# Reshaping a minibinder against a Bacillales kinase domain protein

Target sequence: MELLRADIHREYVRREPDRPFLVAIDGLSGAGKTTMVEQLRGIATNEVVLHIDDFIVERHRRYATGQSEAMEYYALQWDVELLVETLFKPLREGQTNLMLPYYERDQDAVNMRTIEIAPNTLVLIEGIFLLRDEWRPYFDYIVYLDCPREVRYERVLNRDTYIGDLSERLAKYERRYWPGEAHYIKTINPQAQADQIVPSS

Starting binder: QDDGGFDPEFLMALIIIALRRQSSNSSRLQQVEQQMQDALASDDDDEEIRDRIMRILREYERDAARERRRRRDDDDN

Predicted structure:
Amino acid sequence: MELLRADIHREYVRREPDRPFLVAIDGLSGAGKTTMVEQLRGIATNEVVLHIDDFIVERHRRYATGQSEAMEYYALQWDVELLVETLFKPLREGQTNLMLPYYERDQDAVNMRTIEIAPNTLVLIEGIFLLRDEWRPYFDYIVYLDCPREVRYERVLNRDTYIGDLSERLAKYERRYWPGEAHYIKTINPQAQADQIVPSS
Amino acid sequence: QDDGGFDPEFLMALIIIALRRQSSNSSRLQQVEQQMQDALASDDDDEEIRDRIMRILREYERDAARERRRRRDDDDN
């Protein structure tokens, strides 16, 4: 952890001074990304944490679309091009006021909110599927959190009890989430893209 | 290599770990474990074994739901 923090700090200090420094904390569901983000706080005086799961689309756009559920999760759960236009390009261009499409779970609605991000900000983005081709070029530093499949699966099955009984949760993960993750691993190979691979258990 | 892989032994391990966290008990869980081990020991292919494991799990869940209803009815008396 100390070596990772020091490496990020070194690269942050060398950053382009007119725009924020963007760090990806990538990992599959259940990998422990929230804990990693907490351990990476305090590298810079000005820090912002963004959670990619805050920017999913309404349910009608990601369920019952006629596509496989794996592709609904991988390709349709986020408006990938909207995030390029509202988040990634503005950060790269040094814009300080970003209008972001926040998803409101209780309302199943996307509402635009403005956040301020100064050029001296270290921006930590944590989430799944961050290294898709459309987003990868915008990250200045990439951390991939590598967690064994058995550990991740146990965590998500115990986490998402709102879905239903264990058999219902298994069925949904088996048809939707885990095949979507397998697609990401196969097509992107995120470990090969990372500046640091951090084991997690 | 198999990120979405559900070989029958792995599937059973996930289920048993999850059930032990949800339930402190007991002889029913031991019966479920034995039934799933019997499926793993069979000559069936992996898909058939997985299907048997999932049927065993669903039956366990139905029995647990029936038991919760029965206890509530007894408490009302």
């Amino acid at each position: 952890m100390e070596l990772l923090r020091a490496d990020i700090h070194r690269e942050y200090v060398r950053r382009e001074p007119d725009r924020p420094f963007l760090v990806a904390i990538d990992g599959l569901s259940g990998a422990g990304k929230t804990t990693m983000v907490e351990q990476l706080r305090g590298i810079a005086t000005n820090e912002v944490v963004l959670h990619i799961d805050d920017f999913i689309v309404e349910r009608h756009r990601r369920y019952a679309t006629g596509q496989s559920e794996a592709m609904e999760y991988y390709a349709l759960q986020w408006d990938v091009e909207l995030l390029v236009e509202t988040l990634f390009k503005p950060l790269r261009e040094g814009q300080t006021n970003l209008m972001l499409p926040y998803y409101e779970r209780d309302q199943d609605a996307v509402n635009m909110r403005t956040i301020e991000i100064a050029p001296n900000t270290l921006v930590l983005i944590e989430g799944i599927f961050l290294l898709r081709d459309e987003w990868r070029p915008y990250f200045d530093y990439i951390v991939y959190l590598d967690c064994p499949r058995e550990v991740r699966y146990e965590r998500v099955l115990n986490r998402d009890t709102y879905i239903g009984d264990l058999s219902e949760r298994l069925a949904k993960y088996e048809r939707r989430y885990w095949p979507g993750e397998a697609h990401y691993i196969k097509t992107i190979n995120p470990q090969a893209q990372a500046d640091q691979i951090v084991p997690s258990s | 290599q198999d990120d979405g892989g559900f070989d029958p032994e792995f599937l059973m391990a996930l289920i048993i770990i999850a059930l032990r966290r949800q339930s402190s008990n007991s002889s029913r869980l031991q019966q479920v474990e034995q039934q799933m081990q019997d499926a793993l020991a069979s000559d069936d292919d992996d898909e058939e074994i997985r299907d048997r494991i999932m049927r065993i799990l669903r039956e366990y869940e139905r029995d647990a739901a029936r038991e919760r209803r029965r206890r509530r009815d007894d408490d009302d008396n």

The target is a phosphoribulokinase/uridine kinase domain-containing protein from Bacillales, possibly just one domain. Its mostly helical site mixes hydrophobic Tyr153, Leu157, Leu166, Leu170 and Trp178 with charged Arg149, Glu154, Arg169 and Glu174.

The binder has 77 residues, so higher numbers always belong to the target. Each mutant is built on, and compared with, the best design so far: the incumbent. All structures and outcomes here are computed predictions, plausible but untested by experiment.

## Mutant 1

Q: Binder Phe10 rests against target Arg149, Glu150 and Tyr153, Arg21 salt-bridges Glu154, and Glu61 hydrogen-bonds to Leu166 and Ser167. Which way does predicted affinity move with Phe10 to Tyr, Arg21 to Gly and Glu61 to Leu?

A: Sharply downward. No reliable bound arrangement emerges. Lost polar contacts or a helix loosened by glycine could contribute.

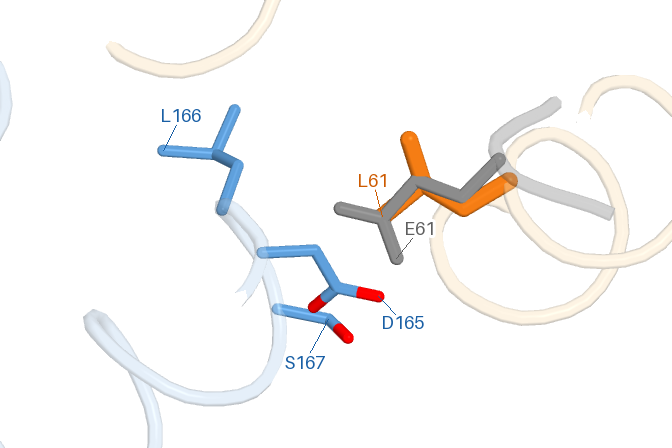
Glu61 to Leu beside target Asp165, Leu166 and Ser167, with the old side chain gray, the new orange and target residues blue. Throughout, dashed lines are the polar contacts of just the one model drawn; the text goes by what most predictions agree on, which may be fewer bonds.

## Mutant 2

Q: Leu14 touches Tyr153 and Leu157, while Met54 and Leu57 together cover Leu166, Ser167 and Leu170. Do Leu14 to Phe, Met54 to Gln and Leu57 to Glu leave predicted binding unchanged?

A: No, it falls steeply, and the binder's placement becomes uncertain. Polar groups may suit the target's leucines poorly, or phenylalanine may be too bulky.

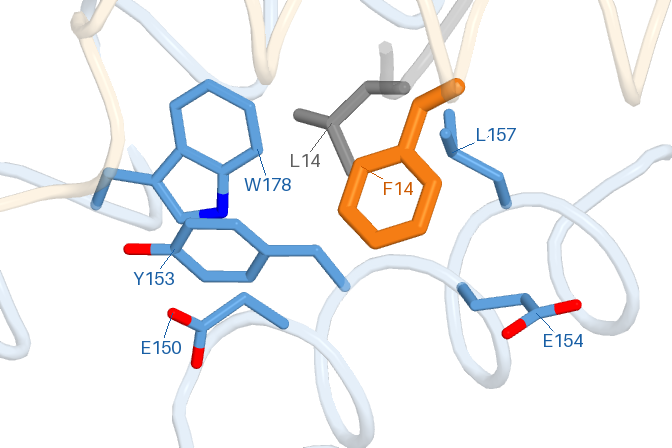
Leu14 to Phe near target Tyr153, Glu154 and Leu157.

## Mutant 3

Q: Phe6, in the binder's opening loop, contacts Glu174 and Trp178. If the binder carried Phe6 to Pro, would modelled binding strengthen?

A: Yes, and this becomes the incumbent. Pro6 sits against Tyr153 and Trp178, and Arg21 gains a hydrogen bond to Asn158. Proline's rigidity may steady the loop.

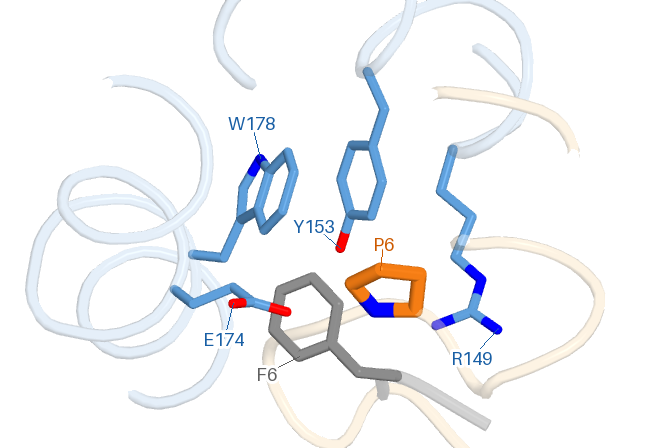
Phe6 to Pro near target Tyr153, Glu174 and Trp178.

## Mutant 4

Q: In helix 1, Phe10 and Leu14 both meet Tyr153; in helix 3, Arg50 salt-bridges Glu174. Do Phe10 to Ala, Leu14 to Asp and Arg50 to Lys hurt or help predicted binding?

A: They hurt badly. Lys50 keeps the bridge, but Ala10 has no lasting contact and Asp14 only grazes Tyr153 and Leu157. Lost hydrophobic packing is the likely cause.

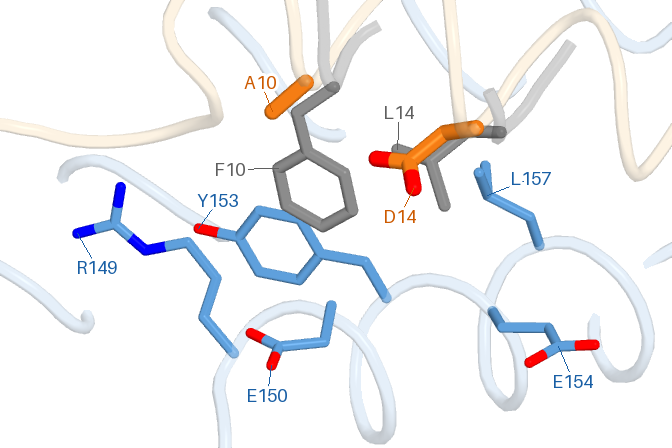
Leu14 to Asp and Phe10 to Ala near target Arg149, Tyr153 and Leu157.

## Mutant 5

Q: Pro6 and Phe10 touch Tyr153, and Glu61 bonds to Leu166 and Ser167. Where does computed affinity go with Pro6 to Phe, Phe10 to Asp and Glu61 to Trp?

A: Far downward, with no dependable complex to inspect. Undoing the proline, replacing a packing ring with a charge and removing a hydrogen-bonding carboxylate may all matter.

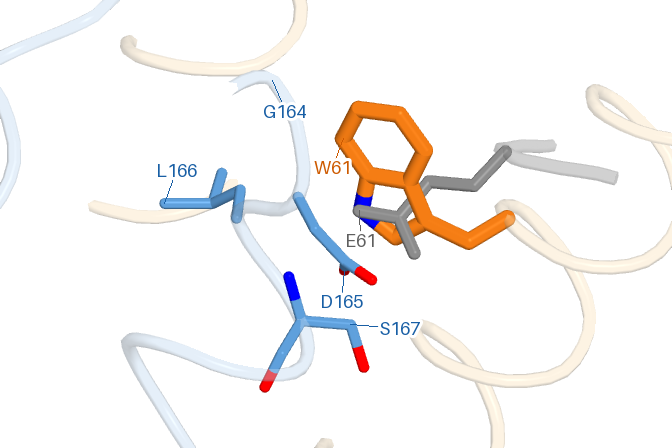
Glu61 to Trp near target Asp165, Leu166 and Ser167.

## Mutant 6

Q: Glu61, in helix 3, hydrogen-bonds to the backbone of Leu166 and Ser167 and to the serine's side chain. Does Glu61 to Asp leave predicted binding unchanged?

A: No, it goes down. Asp61 holds Ser167 but misses Leu166, probably because it is shorter. The Ile15 contact with Leu166 and the Met54 contact with Ser167 also disappear, which may contribute.

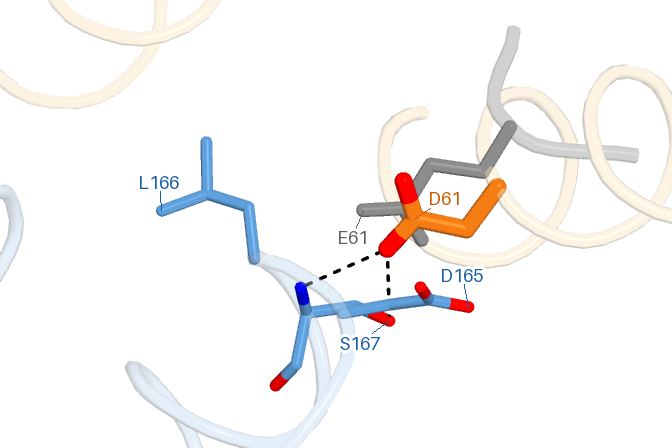
Glu61 to Asp near target Asp165, Leu166 and Ser167.

## Mutant 7

Q: Asp51, in helix 3, makes no consistent target contact. Would Asp51 to Glu strengthen modelled binding?

A: No, it stays about the same, and the incumbent stands. Glu51 finds no partner either. Arg21 loses its hydrogen bond to Asn158, apparently at little cost.

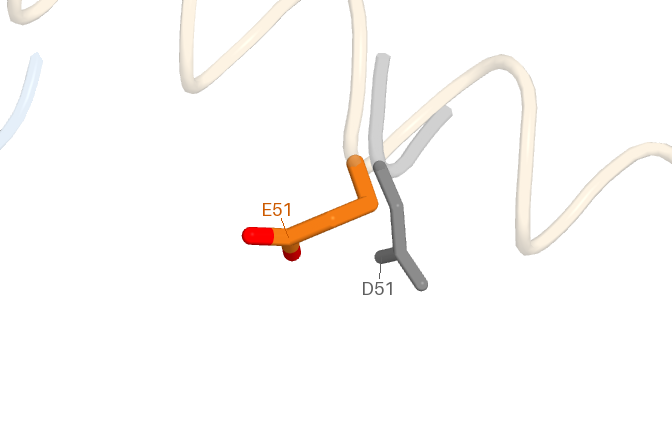
Asp51 to Glu, with no target residue close enough to show.

## Mutant 8

Q: Met54, in helix 3, lies against Ser167 and Leu170. Does Met54 to Leu hurt or help predicted binding?

A: It hurts. Leu54 only brushes Leu170 and Glu174. Methionine's long, flexible chain seems to reach a surface that branched leucine fits poorly.

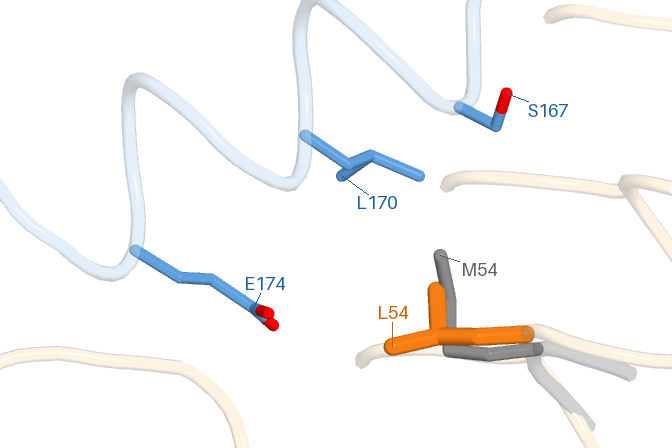
Met54 to Leu near target Ser167, Leu170 and Glu174.

## Mutant 9

Q: Along helix 1, Ala13 has no regular partner, Ile17 skims Glu154 and Ala18 touches Leu166. Which way does expected affinity move with Ala13 to Arg, Ile17 to Ala and Ala18 to Val?

A: Upward, and all three carry forward. Val18 reaches Leu157 and Asn158 as well as Leu166, while Arg13 and Ala17 add no contacts. Fuller packing by valine is plausibly responsible, though it is not tested alone.

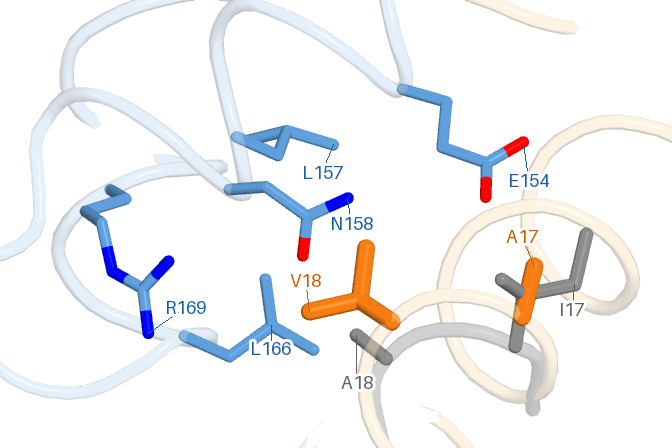
Ala18 to Val and Ile17 to Ala near target Glu154, Leu157, Asn158 and Leu166.

## Mutant 10

Q: Loop residue Asp3 grazes Pro179 and Ala182, Leu14 spans Tyr153, Glu154 and Leu157, and Arg50 pairs with Glu174. Is predicted binding unchanged by Asp3 to Glu, Leu14 to Val and Arg50 to Lys?

A: No, it drops. Val14 retains only Tyr153, Lys50 loses the bridge, and Glu3 remains peripheral. Pro6 also leaves Trp178. Thinner packing may outweigh new salt bridges elsewhere.

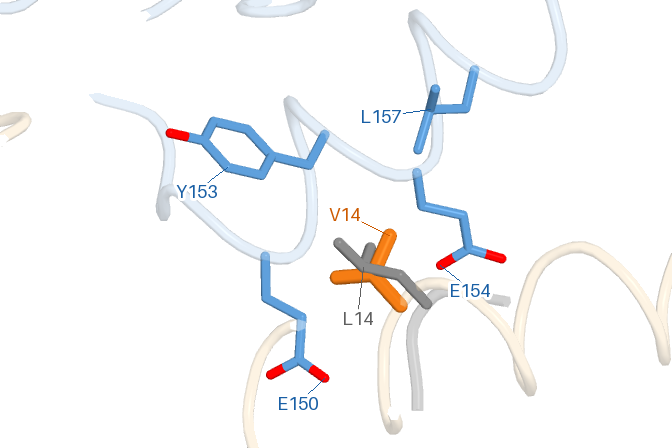
Leu14 to Val near target Tyr153, Glu154 and Leu157.

## Mutant 11

Q: In the loop, Gly5 brushes Arg149, Glu174 and Trp178, and Asp7 skims Arg149; in helix 1, Gln22 just reaches Arg169. Would Gly5 to Leu, Asp7 to Glu and Gln22 to Glu strengthen computed binding?

A: Yes, giving a new incumbent. Leu5 settles against Glu174 and Pro179, Glu7 salt-bridges Arg149, and Glu22 salt-bridges Arg169. Gly4 gains a backbone hydrogen bond to Tyr153, though Asp2 loses its bridge to Arg149. Charge pairing and added packing may share the credit.

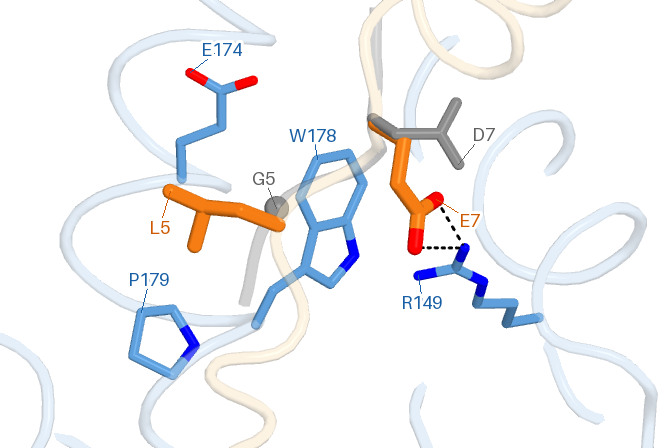
Gly5 to Leu and Asp7 to Glu near target Arg149, Glu174 and Pro179.

## Mutant 12

Q: Arg21 now only grazes Asn158, loop residue Asp44 lacks a target partner, and Glu61 holds Leu166 and Ser167. Do Arg21 to Lys, Asp44 to Leu and Glu61 to Asp hurt or help predicted binding?

A: Neither, so none is kept. Lys21 and Leu44 add no contacts. Asp61 again misses Leu166, but Ile15 and Met54 keep their packing this time, perhaps explaining the tolerance.

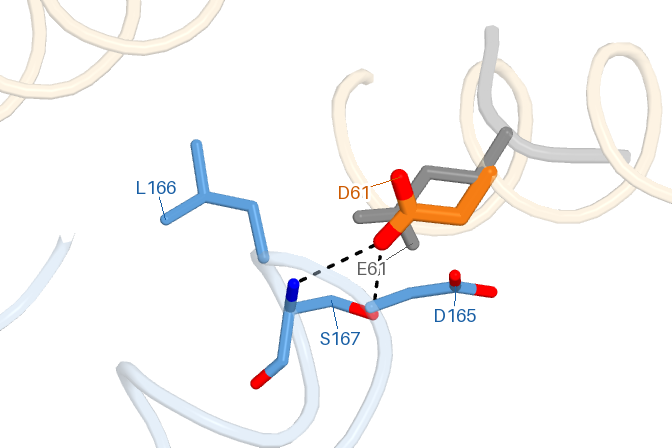
Glu61 to Asp beside target Asp165, Leu166 and Ser167.

## Mutant 13

Q: Terminal Gln1 brushes Lys186, Arg21 skims Asn158, and Glu61 bonds as before. Where does modelled affinity go with Gln1 to Ser, Arg21 to Lys and Glu61 to Asp?

A: Essentially nowhere, and the incumbent stays. Ser1 loses touch, Asp61 misses Leu166, and Lys21 salt-bridges Glu154. These changes may cancel out or simply be minor.

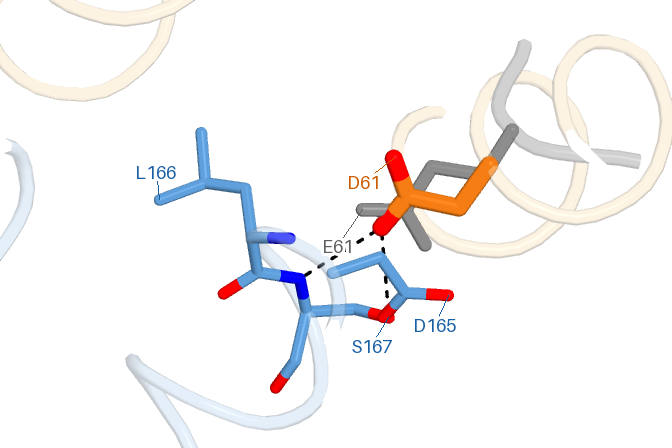
Glu61 to Asp with target Asp165, Leu166 and Ser167.

## Mutant 14

Q: Phe10 covers Arg149, Glu150 and Tyr153; in helix 3, Glu59 has no target partner and Glu61 holds Leu166 and Ser167. Do Phe10 to Leu, Glu59 to Gln and Glu61 to Asp leave predicted binding unchanged?

A: Yes, roughly, and none is adopted. Leu10 keeps only Glu150 and Asp61 releases Leu166, but a new salt bridge from Arg13 to Glu150 may compensate.

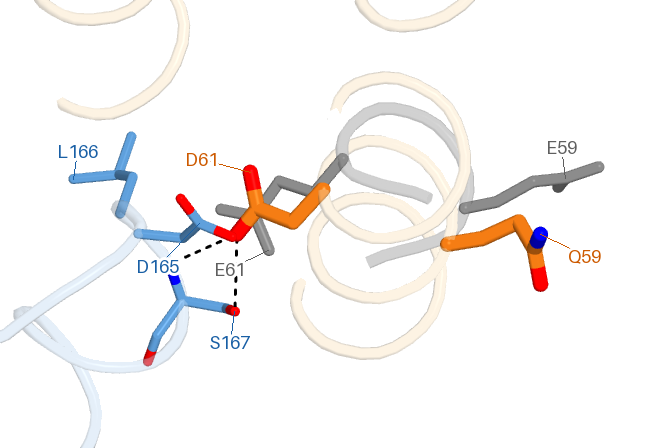
Glu61 to Asp and Glu59 to Gln with target Asp165, Leu166 and Ser167.

## Mutant 15

Q: Phe10 and Glu61 start with those same contacts, while Arg55, in helix 3, has none that persist. Would Phe10 to Leu, Arg55 to Ala and Glu61 to Asp strengthen expected binding?

A: No, it stays about level, and the incumbent remains. Leu10 again touches only Glu150, which Arg13 again bridges. Leucine appears adequate in this setting.

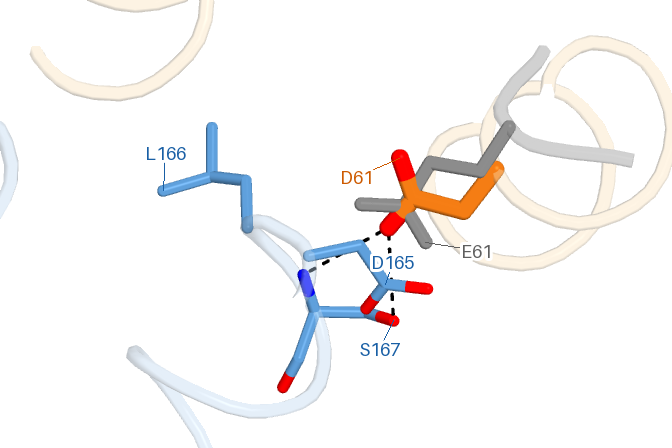
Glu61 to Asp alongside target Asp165, Leu166 and Ser167.

## Mutant 16

Q: Arg21, in helix 1, lightly touches Asn158. Does Arg21 to Lys alone hurt or help predicted binding?

A: Neither, so arginine stays. Lys21 makes the same glancing contact, suggesting that either positive side chain serves.

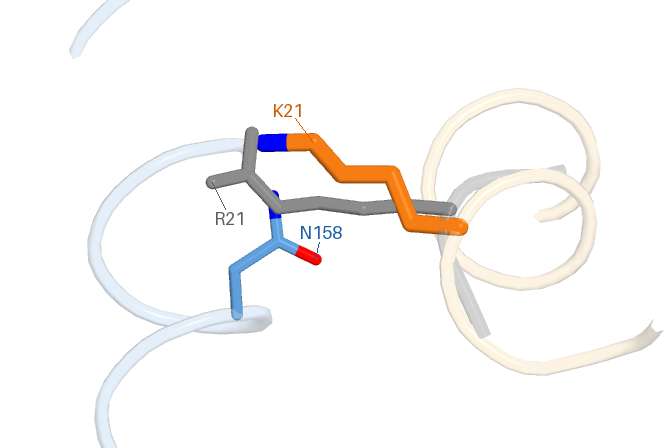
Arg21 to Lys near target Asn158.

## What this target wants

The best design is mutant 11, predicted to bind far better than the start. It carries the new residues Leu5, Pro6, Glu7, Arg13, Ala17, Val18 and Glu22.

Final binder: QDDGLPEPEFLMRLIIAVLRRESSNSSRLQQVEQQMQDALASDDDDEEIRDRIMRILREYERDAARERRRRRDDDDN

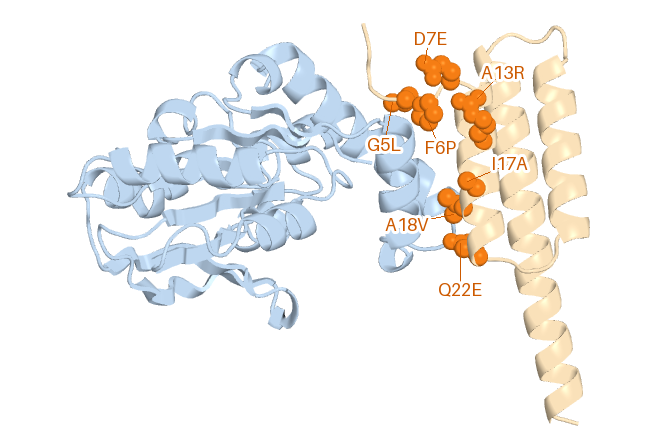
The final complex, with the target pale blue, the binder pale orange and side chains that differ from the start as orange spheres.

The predictions favor a hydrophobic face over target Tyr153, Leu157, Leu166 and Leu170, supplied by binder Phe10, Leu11, Leu14, Ile15, Val18, Leu19, Met54 and Leu57. Shape appears to matter: methionine beats leucine at 54, and every mutant replacing Leu14 fares worse, although each carries other substitutions. In the loop, proline is preferred to phenylalanine at 6, beside target Trp178, with Leu5 adding packing.

Around that face, they favor complementary charges: Glu7 with target Arg149, Glu22 with Arg169, and Arg50 with Glu174. Glutamate is the safest choice at 61, where it bonds to the target backbone despite the like charge of nearby Asp165; aspartate is tolerated only in later combinations.

The combinations to avoid, by these predictions, put small or charged residues on the hydrophobic face or a hydrophobic residue at 61.